# A response regulator surface and the side chains that meet it

Let's start with an aspartate. In the patch of target surface we'll be looking at, it is the only residue with a negative charge. It sits on a strand, with greasy residues nearby and two arginines elsewhere in the patch. Our target is a response regulatory domain-containing protein from Chloroflexota, and the sequence here may be just one domain of it.

Target sequence: MSQPYAIVIEDDPQLSLIYITALQQAGFDAALDVNGDQYMTLLSAAEPDLVILDLHLPYADSGGVFDAIRAAAPKATIVVVTADFVKAKLFEGQADHVLIKPVSTGRLIRIAKAARGLE

The binder is a 75-residue minibinder, three helices joined by loops.

Starting design: SHFAAYNRLKQSKPMKAFNKEFKKESKKARAEAEAEEEEEGEEEDEDELQDRAFMKTFRKFFKKYGKDIIKIIKQ

This is the structural model for those sequences.
């Protein structure tokens, strides 16, 4: 049985580390796209079970990134993260989860465990 | 690669220390929440309890190891 796999797309190094550490608590292996420019390569290498997408991406259109993820990994749980309430509203009903920063790591761990079929 | 670096981090001594401390802080937070429930009659959200324990542990972890780990994940 393969290890659950997540992709984290987040340009803040500390937030990236928070997210990958939280995902580890839920038993995930994780790959990180700090600049918002590696996600296509990561998606082509392996299909993730979960994606954390920060909508604040200085080098990419977050809507385009979301669409690419959905197309490449249609069964993945997509967790959108943002401090922007307007952008959050745009993704409600589209993403599996929309989280407002600061993200509760307890909630993130619970979401990740549910994506594995645990609790 | 970022994936290979994460796998080394996951099994590393710093991460094992994080896991141990997080477990300890989680027990502490739950015990404190149970005491408050008895006094106030208010149930504490499990996600919030876990977040407090996690972030307290993470701040110590990041202070000690964060700089080195960020270098690894940004390669």

Everything here, structures and binding effects alike, is computed, and nothing has been measured at the bench. Whether any of these designs really binds is unknown.

That aspartate is the target's D29, and in the starting model the binder's K10, on helix 1, forms a salt bridge with it. Helix 3 lays down a row of aromatics, F54, F58 and F62, along the target's Q14, L17, I18, T21 and A22. Farther along, D47 pairs with the target's R110. Each mutant below is compared with the baseline, the best design so far. Try to guess each result as the edits are named.

## 1. H2→S, K10→V, E46→R, F58→M

The first mutant carries four edits: H2→S in the opening loop, K10→V on helix 1, and E46→R and F58→M on helix 3. Together they are expected to reduce affinity by a large margin, so the starting design remains the baseline.

S2 keeps the side-chain hydrogen bond to the backbone of the target's L32. V10, however, loses the salt bridge with D29 and only grazes Q24. M58 holds L17 and I18 but lets go of Q14, while R46 finds no lasting partner. A likely contributor is the lost charge pairing, since valine has nothing to offer an aspartate, but the four edits can't be separated.

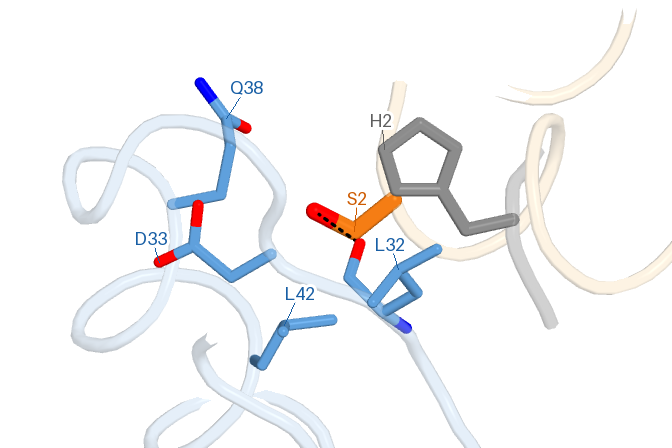
The H2→S edit with the target's L32, D33, Q38 and L42; the old side chain is gray, the new one orange and the target's residues blue. Throughout, dashed lines are the polar contacts of just the one model drawn; the text goes by what most predictions agree on, which may be fewer bonds.

## 2. L9→W

Now a single edit on helix 1, L9→W. Computed binding goes up, and by a lot, so this mutant becomes the baseline.

L9 brushes against the target's L17 and I20; W9 sits firmly against I20 and L32. The whole pose shifts with it. F3 now reaches L42 and A45, and K10 adds a hydrogen bond to the backbone of A30. Y6 gives up I20, D29 and its bond to the backbone of F28, and turns to T41 and L42. The broad, greasy indole probably suits this hydrophobic spot, though the shifted pose may matter just as much.

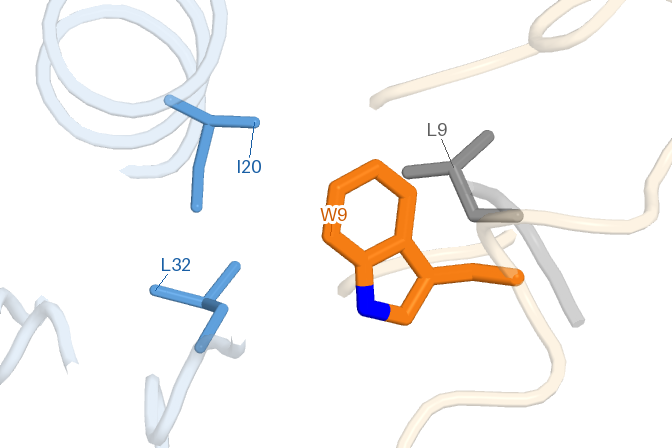
The L9→W edit beside the target's I20 and L32, with the old binder laid onto the new pose.

## 3. A4→L

Next comes A4→L, alone, in the opening loop. This mutant comes out behind in the prediction, and the baseline stays put.

Neither A4 nor L4 has a settled contact with the target. The only changes are next door, where F3 trades the target's A45 for A31. That is thin evidence, and the contacts don't really explain the drop.

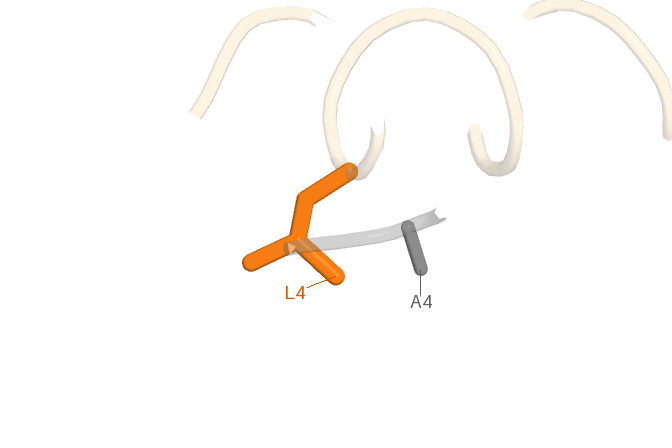
The A4→L edit, with no target residue close enough to be drawn.

## 4. H2→R, F3→I, N7→A, M55→L

Here are four more: H2→R and F3→I in the loop, N7→A on helix 1, and M55→L on helix 3. The combination is expected to reduce affinity, so we keep the baseline.

In the baseline, F3 nestles among the target's Y5, L42, A45 and A46, and I3 holds none of them. N7 touches A31 and uses its side chain to hydrogen-bond the backbone of L32; A7 does neither. L55 loses I18, and D47 no longer rests against R110. Alanine's lack of a polar group fits the lost bond at position 7, but no edit can be blamed alone.

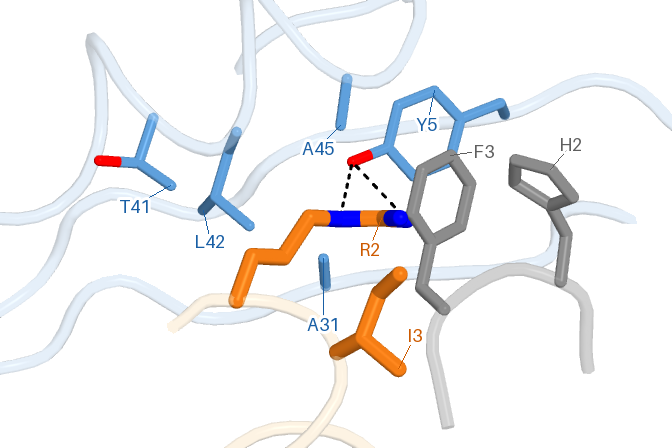
The F3→I and H2→R edits near the target's Y5, A31, T41, L42 and A45, with the old binder laid onto the new pose.

## 5. F3→Q, N7→Q, F54→M, I70→T

This mutant combines F3→Q, N7→Q, F54→M and I70→T, touching the loop, helix 1 and helix 3. Computed binding goes down sharply, and the baseline is unchanged.

In the baseline, F54 spans the target's T21, A22, T105 and I109, while I70 covers P13. For the mutant, the model doesn't settle on a trustworthy placement of the binder, so there are no new contacts to read. Two of the edits put polar side chains where greasy ones were in contact, which may contribute, but the model can't show us how.

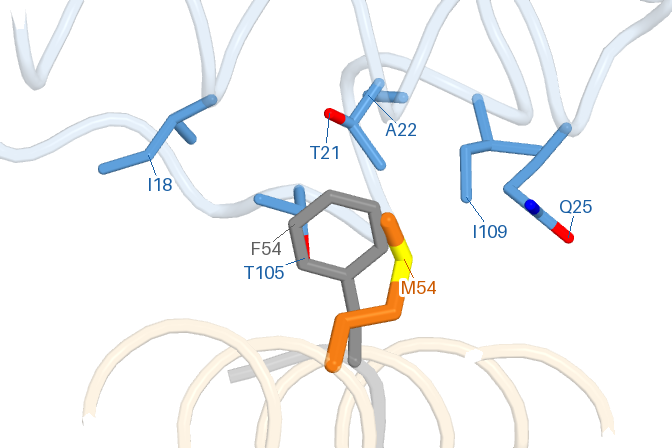
The F54→M edit with the target's I18, T21, A22, Q25, T105 and I109.

## 6. Y6→K, N7→L, W9→L, Q11→N

All four edits now fall on helix 1: Y6→K, N7→L, W9→L and Q11→N. The prediction calls it level with the baseline, which is kept.

K6 leaves T41 and L42 for a salt bridge with the target's D29, plus contact with A31. Against that, L7 loses A31 and the bond to L32's backbone, L9 merely skims I20, and K10 drops its bond to A30's backbone. H2 picks up L42 and A45, while F3 lets go of L42 and D47 of R110. Position 11 has no settled contact either way. Perhaps the new charge pairing offsets some of the losses.

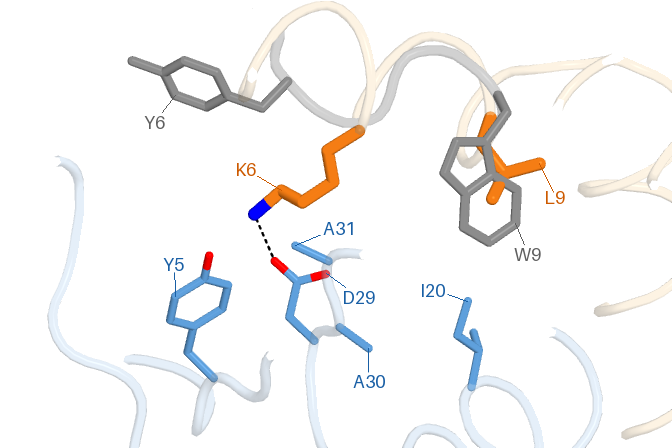
The Y6→K and W9→L edits around the target's Y5, I20, D29, A30 and A31, with the old binder laid onto the new pose.

## 7. Y6→L

The same helix 1 position gets a different residue, Y6→L, and this time nothing else changes. The mutant falls far behind in the prediction, so the baseline stands.

L6 swings onto the target's I20 and L32, exactly the pair W9 was covering. The pose shifts, and W9 moves to L17 and a hydrogen bond with T21. K10 gains I20, and F3 loses A45. One greasy side chain may be displacing another, but the contacts on paper look respectable and don't account for so large a drop.

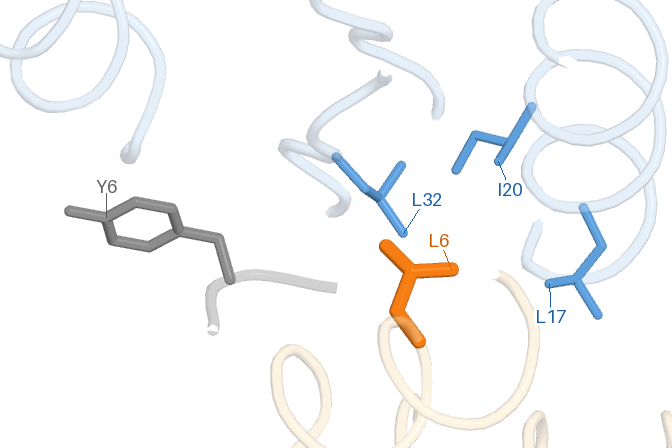
The Y6→L edit with the target's L17, I20 and L32, with the old binder laid onto the new pose.

## 8. A4→L, Y6→S, E21→D, F61→L

A4→L returns, now with Y6→S on helix 1, E21→D on helix 2 and F61→L on helix 3. This mutant is expected to enhance affinity, and it becomes the baseline.

L4 now rests against the target's L42. S6 gives up T41 and L42 and sits by Q38, while F3 releases L42 and A45. Positions 21 and 61 have no settled contact before or after. It looks as if L4 takes over from F3 at L42, one greasy residue meeting another. Since A4→L alone came out behind, its surroundings seem to matter, and the gain belongs to the group.

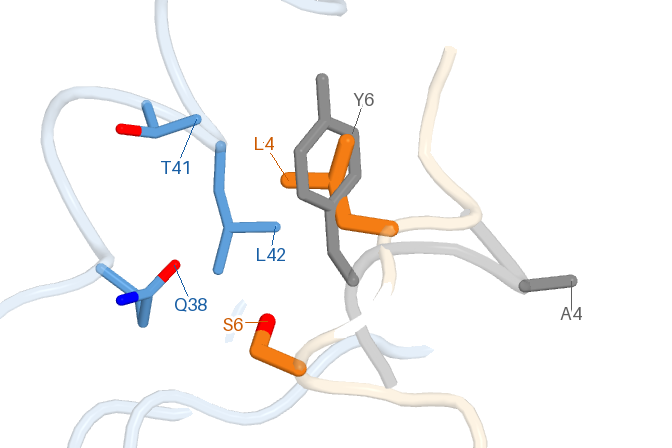
The Y6→S and A4→L edits with the target's Q38, T41 and L42.

## 9. S1→P, S6→P, F18→Y, F62→R

Four edits again: S1→P in the loop, S6→P on helix 1, F18→Y on helix 2 and F62→R on helix 3. Computed binding goes down, and the baseline holds.

Some contacts look healthy. Y18 keeps L17 and T21 and adds a hydrogen bond to T21, and P6 stays beside Q38. R62 hydrogen-bonds the target's Q14 but loses L17, and M55 lets go of I18. A charged arginine is probably a poor stand-in for phenylalanine beside a leucine, although the other edits may share the cost.

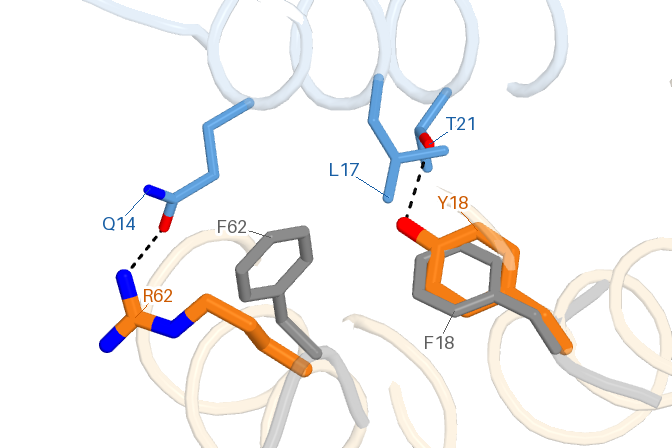
The F18→Y and F62→R edits with the target's Q14, L17 and T21.

## 10. F3→N

Back to the loop for one edit, F3→N. The prediction barely moves, and the baseline is retained.

Since L4 and S6 came in, F3 has had no lasting contact with the target, and N3 has none either. Swapping a greasy ring for a polar amide probably costs little where neither meets the target.

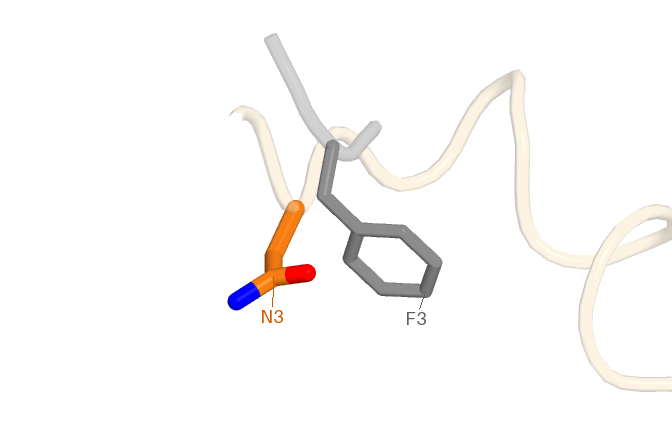
The F3→N edit, with no target residue close enough to be drawn.

## 11. S1→F, H2→Y, L4→W, F22→T

This mutant puts larger aromatics in the loop, with S1→F, H2→Y and L4→W, and shrinks a helix 2 residue with F22→T. It comes out behind in the prediction, so the baseline carries on.

W4 loses the target's L42 despite its size. Y2 leaves Y5 and just skims T41, and F1 finds nothing. On helix 2, F22 leans on T21, whereas T22 hardly reaches it. F54 swaps I109 for I18. Threonine's smaller side chain plausibly explains the weaker contact at position 22, but the overall drop is shared among four edits.

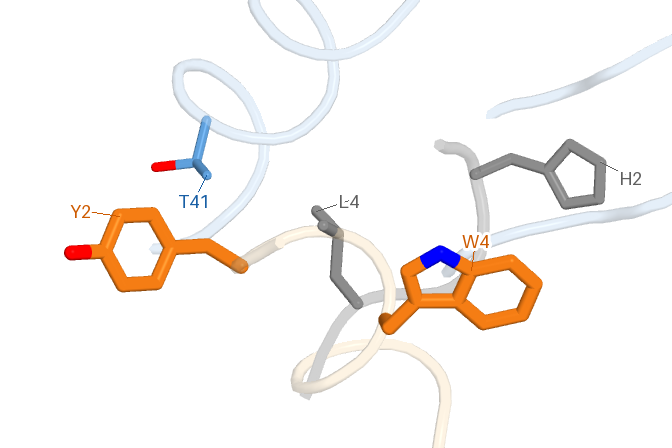
The H2→Y and L4→W edits with the target's T41, with the old binder laid onto the new pose.

## 12. E42→V

One edit in the loop between helices 2 and 3: E42→V. Computed binding stays about where it was, and so does the baseline.

Neither side chain has a settled partner on the target. Trading a negative charge for a greasy branch seems to matter little here, presumably because the position lies outside the contact surface.

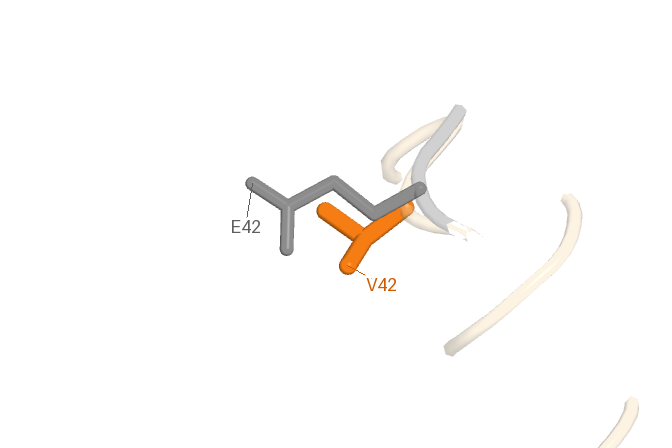
The E42→V edit, with no target residue close enough to be drawn.

## 13. L4→R, F22→I, F54→M, F58→M

Now L4→R in the loop, F22→I on helix 2, and F54→M with F58→M on helix 3. The set is expected to reduce affinity severely, and the baseline remains.

R4 abandons the target's L42, while I22 keeps T21. M54 retains T21, A22 and T105 but loses I109. M58 gives up Q14, keeps L17 and I18, and gains T21. Elsewhere S6 leaves Q38, F18 leaves T21, and N19 loses its hydrogen bond to Q24; F3 and I73 pick up new neighbors. Methionine is greasy but not aromatic, so it may replace these phenylalanines poorly, though R4 could be just as costly.

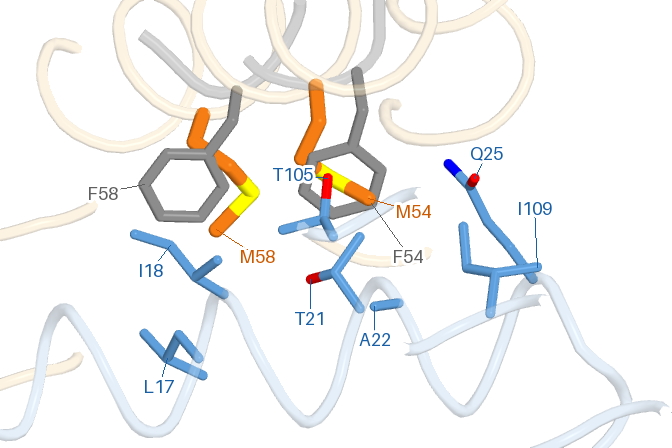
The F54→M and F58→M edits with the target's L17, I18, T21, A22, Q25, T105 and I109.

## 14. N7→E, W9→L, E40→A, D45→T

Helix 1 takes N7→E and W9→L, helix 2 takes E40→A, and the following loop takes D45→T. This mutant comes out ahead in the prediction and becomes the baseline.

That may surprise you, because E7 loses A31 and the bond to L32's backbone, and L9 only skims I20 and L32. But S6 moves from Q38 to A31, and its side chain now bonds L32's backbone. I73 also gains P13. Positions 40 and 45 have no settled contact in either version. Serine's small polar side chain seems able to take over N7's job, but which edits bring the gain is unresolved.

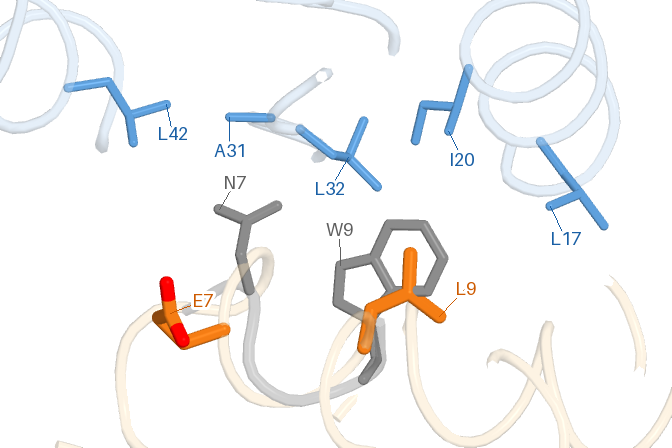
The W9→L and N7→E edits with the target's L17, I20, A31, L32 and L42.

## 15. D47→E

A single edit on helix 3, D47→E, lengthens an acidic side chain. The two versions are predicted to bind about equally well, so the baseline stays.

D47 touches the target's G106 and R107 and forms a salt bridge with R110. E47 does all of that and also lies against R110. The shared negative charge is probably what counts.

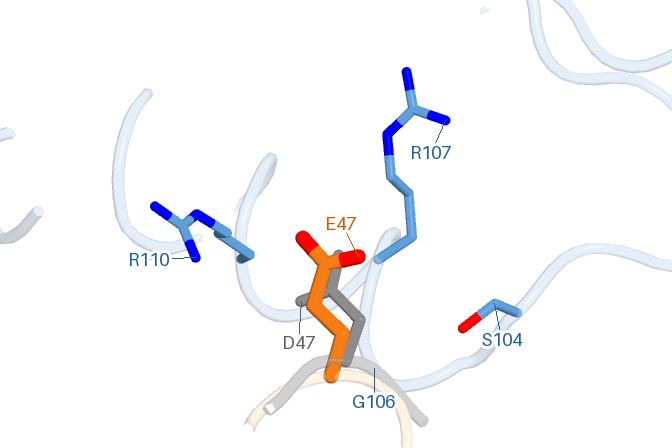
The D47→E edit with the target's S104, G106, R107 and R110.

## 16. S6→N, F54→L, F58→V, F62→L

This one trims all three helix 3 aromatics, with F54→L, F58→V and F62→L, and adds S6→N on helix 1. Affinity is predicted to fall, and the baseline is kept.

N6 still touches A31 and bonds L32's backbone. Along helix 3, L54 loses T21 and I109, V58 swaps Q14, L17 and I18 for T21 alone, and L62 keeps Q14 but loses L17. F22 does pick up Q25. Smaller, non-aromatic side chains probably cover less of this greasy surface, though the four edits are judged together.

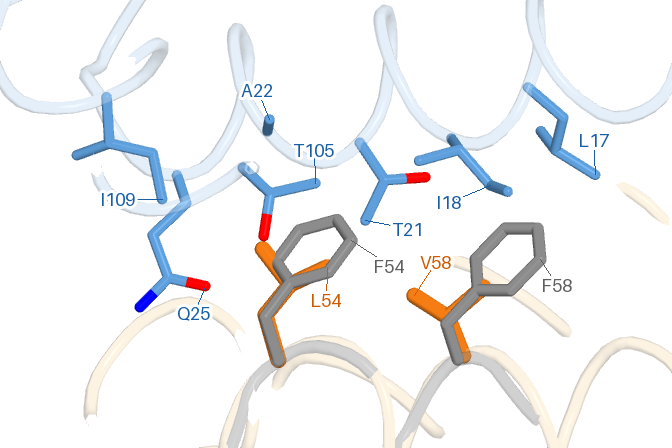
The F54→L and F58→V edits with the target's L17, I18, T21, A22, Q25, T105 and I109.

## 17. L4→Y, A5→S, S6→V, F62→L

Three neighbors change, L4→Y, A5→S and S6→V, along with F62→L on helix 3. The mutant trails in the prediction, and the baseline is not replaced.

Y4 loses the target's T41. A5's backbone hydrogen bond to Q38 disappears, as does K10's bond to A30's backbone. V6 keeps A31 but not L32, and L62 again holds Q14 without L17. Valine's side chain can't hydrogen-bond, which fits the loss at position 6, but its share of the drop is unknown.

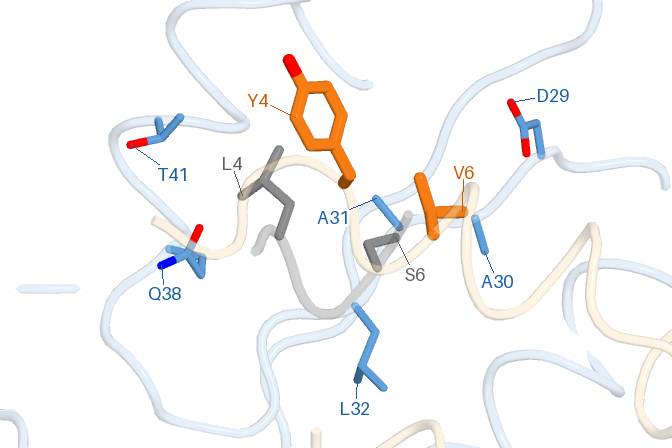
The S6→V and L4→Y edits with the target's D29, A30, A31, L32, Q38 and T41.

## The best design and what this target wants

The best design overall is the mutant from section 14, predicted to bind far better than the start.

Final design: SHFLASERLKQSKPMKAFNKDFKKESKKARAEAEAEEEEAGEEETEDELQDRAFMKTFRKLFKKYGKDIIKIIKQ

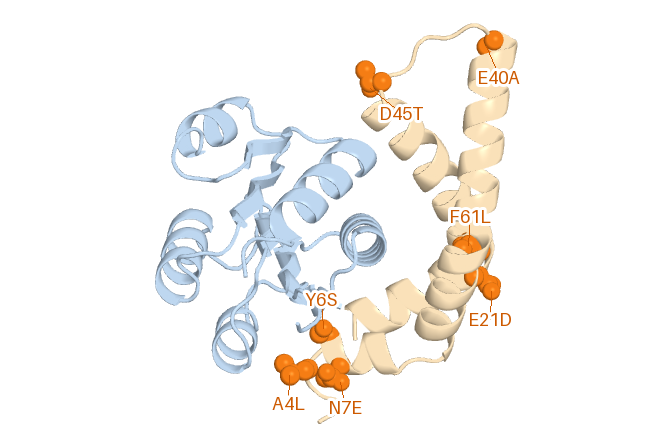
The whole final complex, target pale blue and binder pale orange, with side chains that differ from the start as orange spheres.

What do the predictions favor? First, aromatic bulk on helix 3. F54, F58 and F62 cover the target's Q14, L17, I18, T21, A22, T105 and I109, and every mutant that replaces one comes out behind, though always alongside other edits. I70 and I73 extend the greasy surface to P13, L32 and V34. On helix 2, F18 and F22 meet L17 and T21.

Second, matched charge at the ends. An acid at position 47 suits R110, and aspartate and glutamate do equally well. A lysine at position 10 suits D29; its one replacement, valine, appears only in a mutant that fares much worse.

Third, a modest, well-fitted helix 1. Serine at position 6 reaches A31 and L32's backbone, and leucine alone there, in place of the earlier tyrosine, is predicted to be costly. Leucine at position 4 appears in the best design, yet it falls behind when introduced alone, and W, R and Y there appear only in mutants that lose ground. Position 9 depends on its surroundings too: tryptophan helps greatly early on, but the best design has leucine.

Avoid putting charge or polarity against L17 and L42, or trimming the helix 3 aromatics. Positions 3 and 42 look like the freer choices, since single edits there change little once L4 and S6 are in place.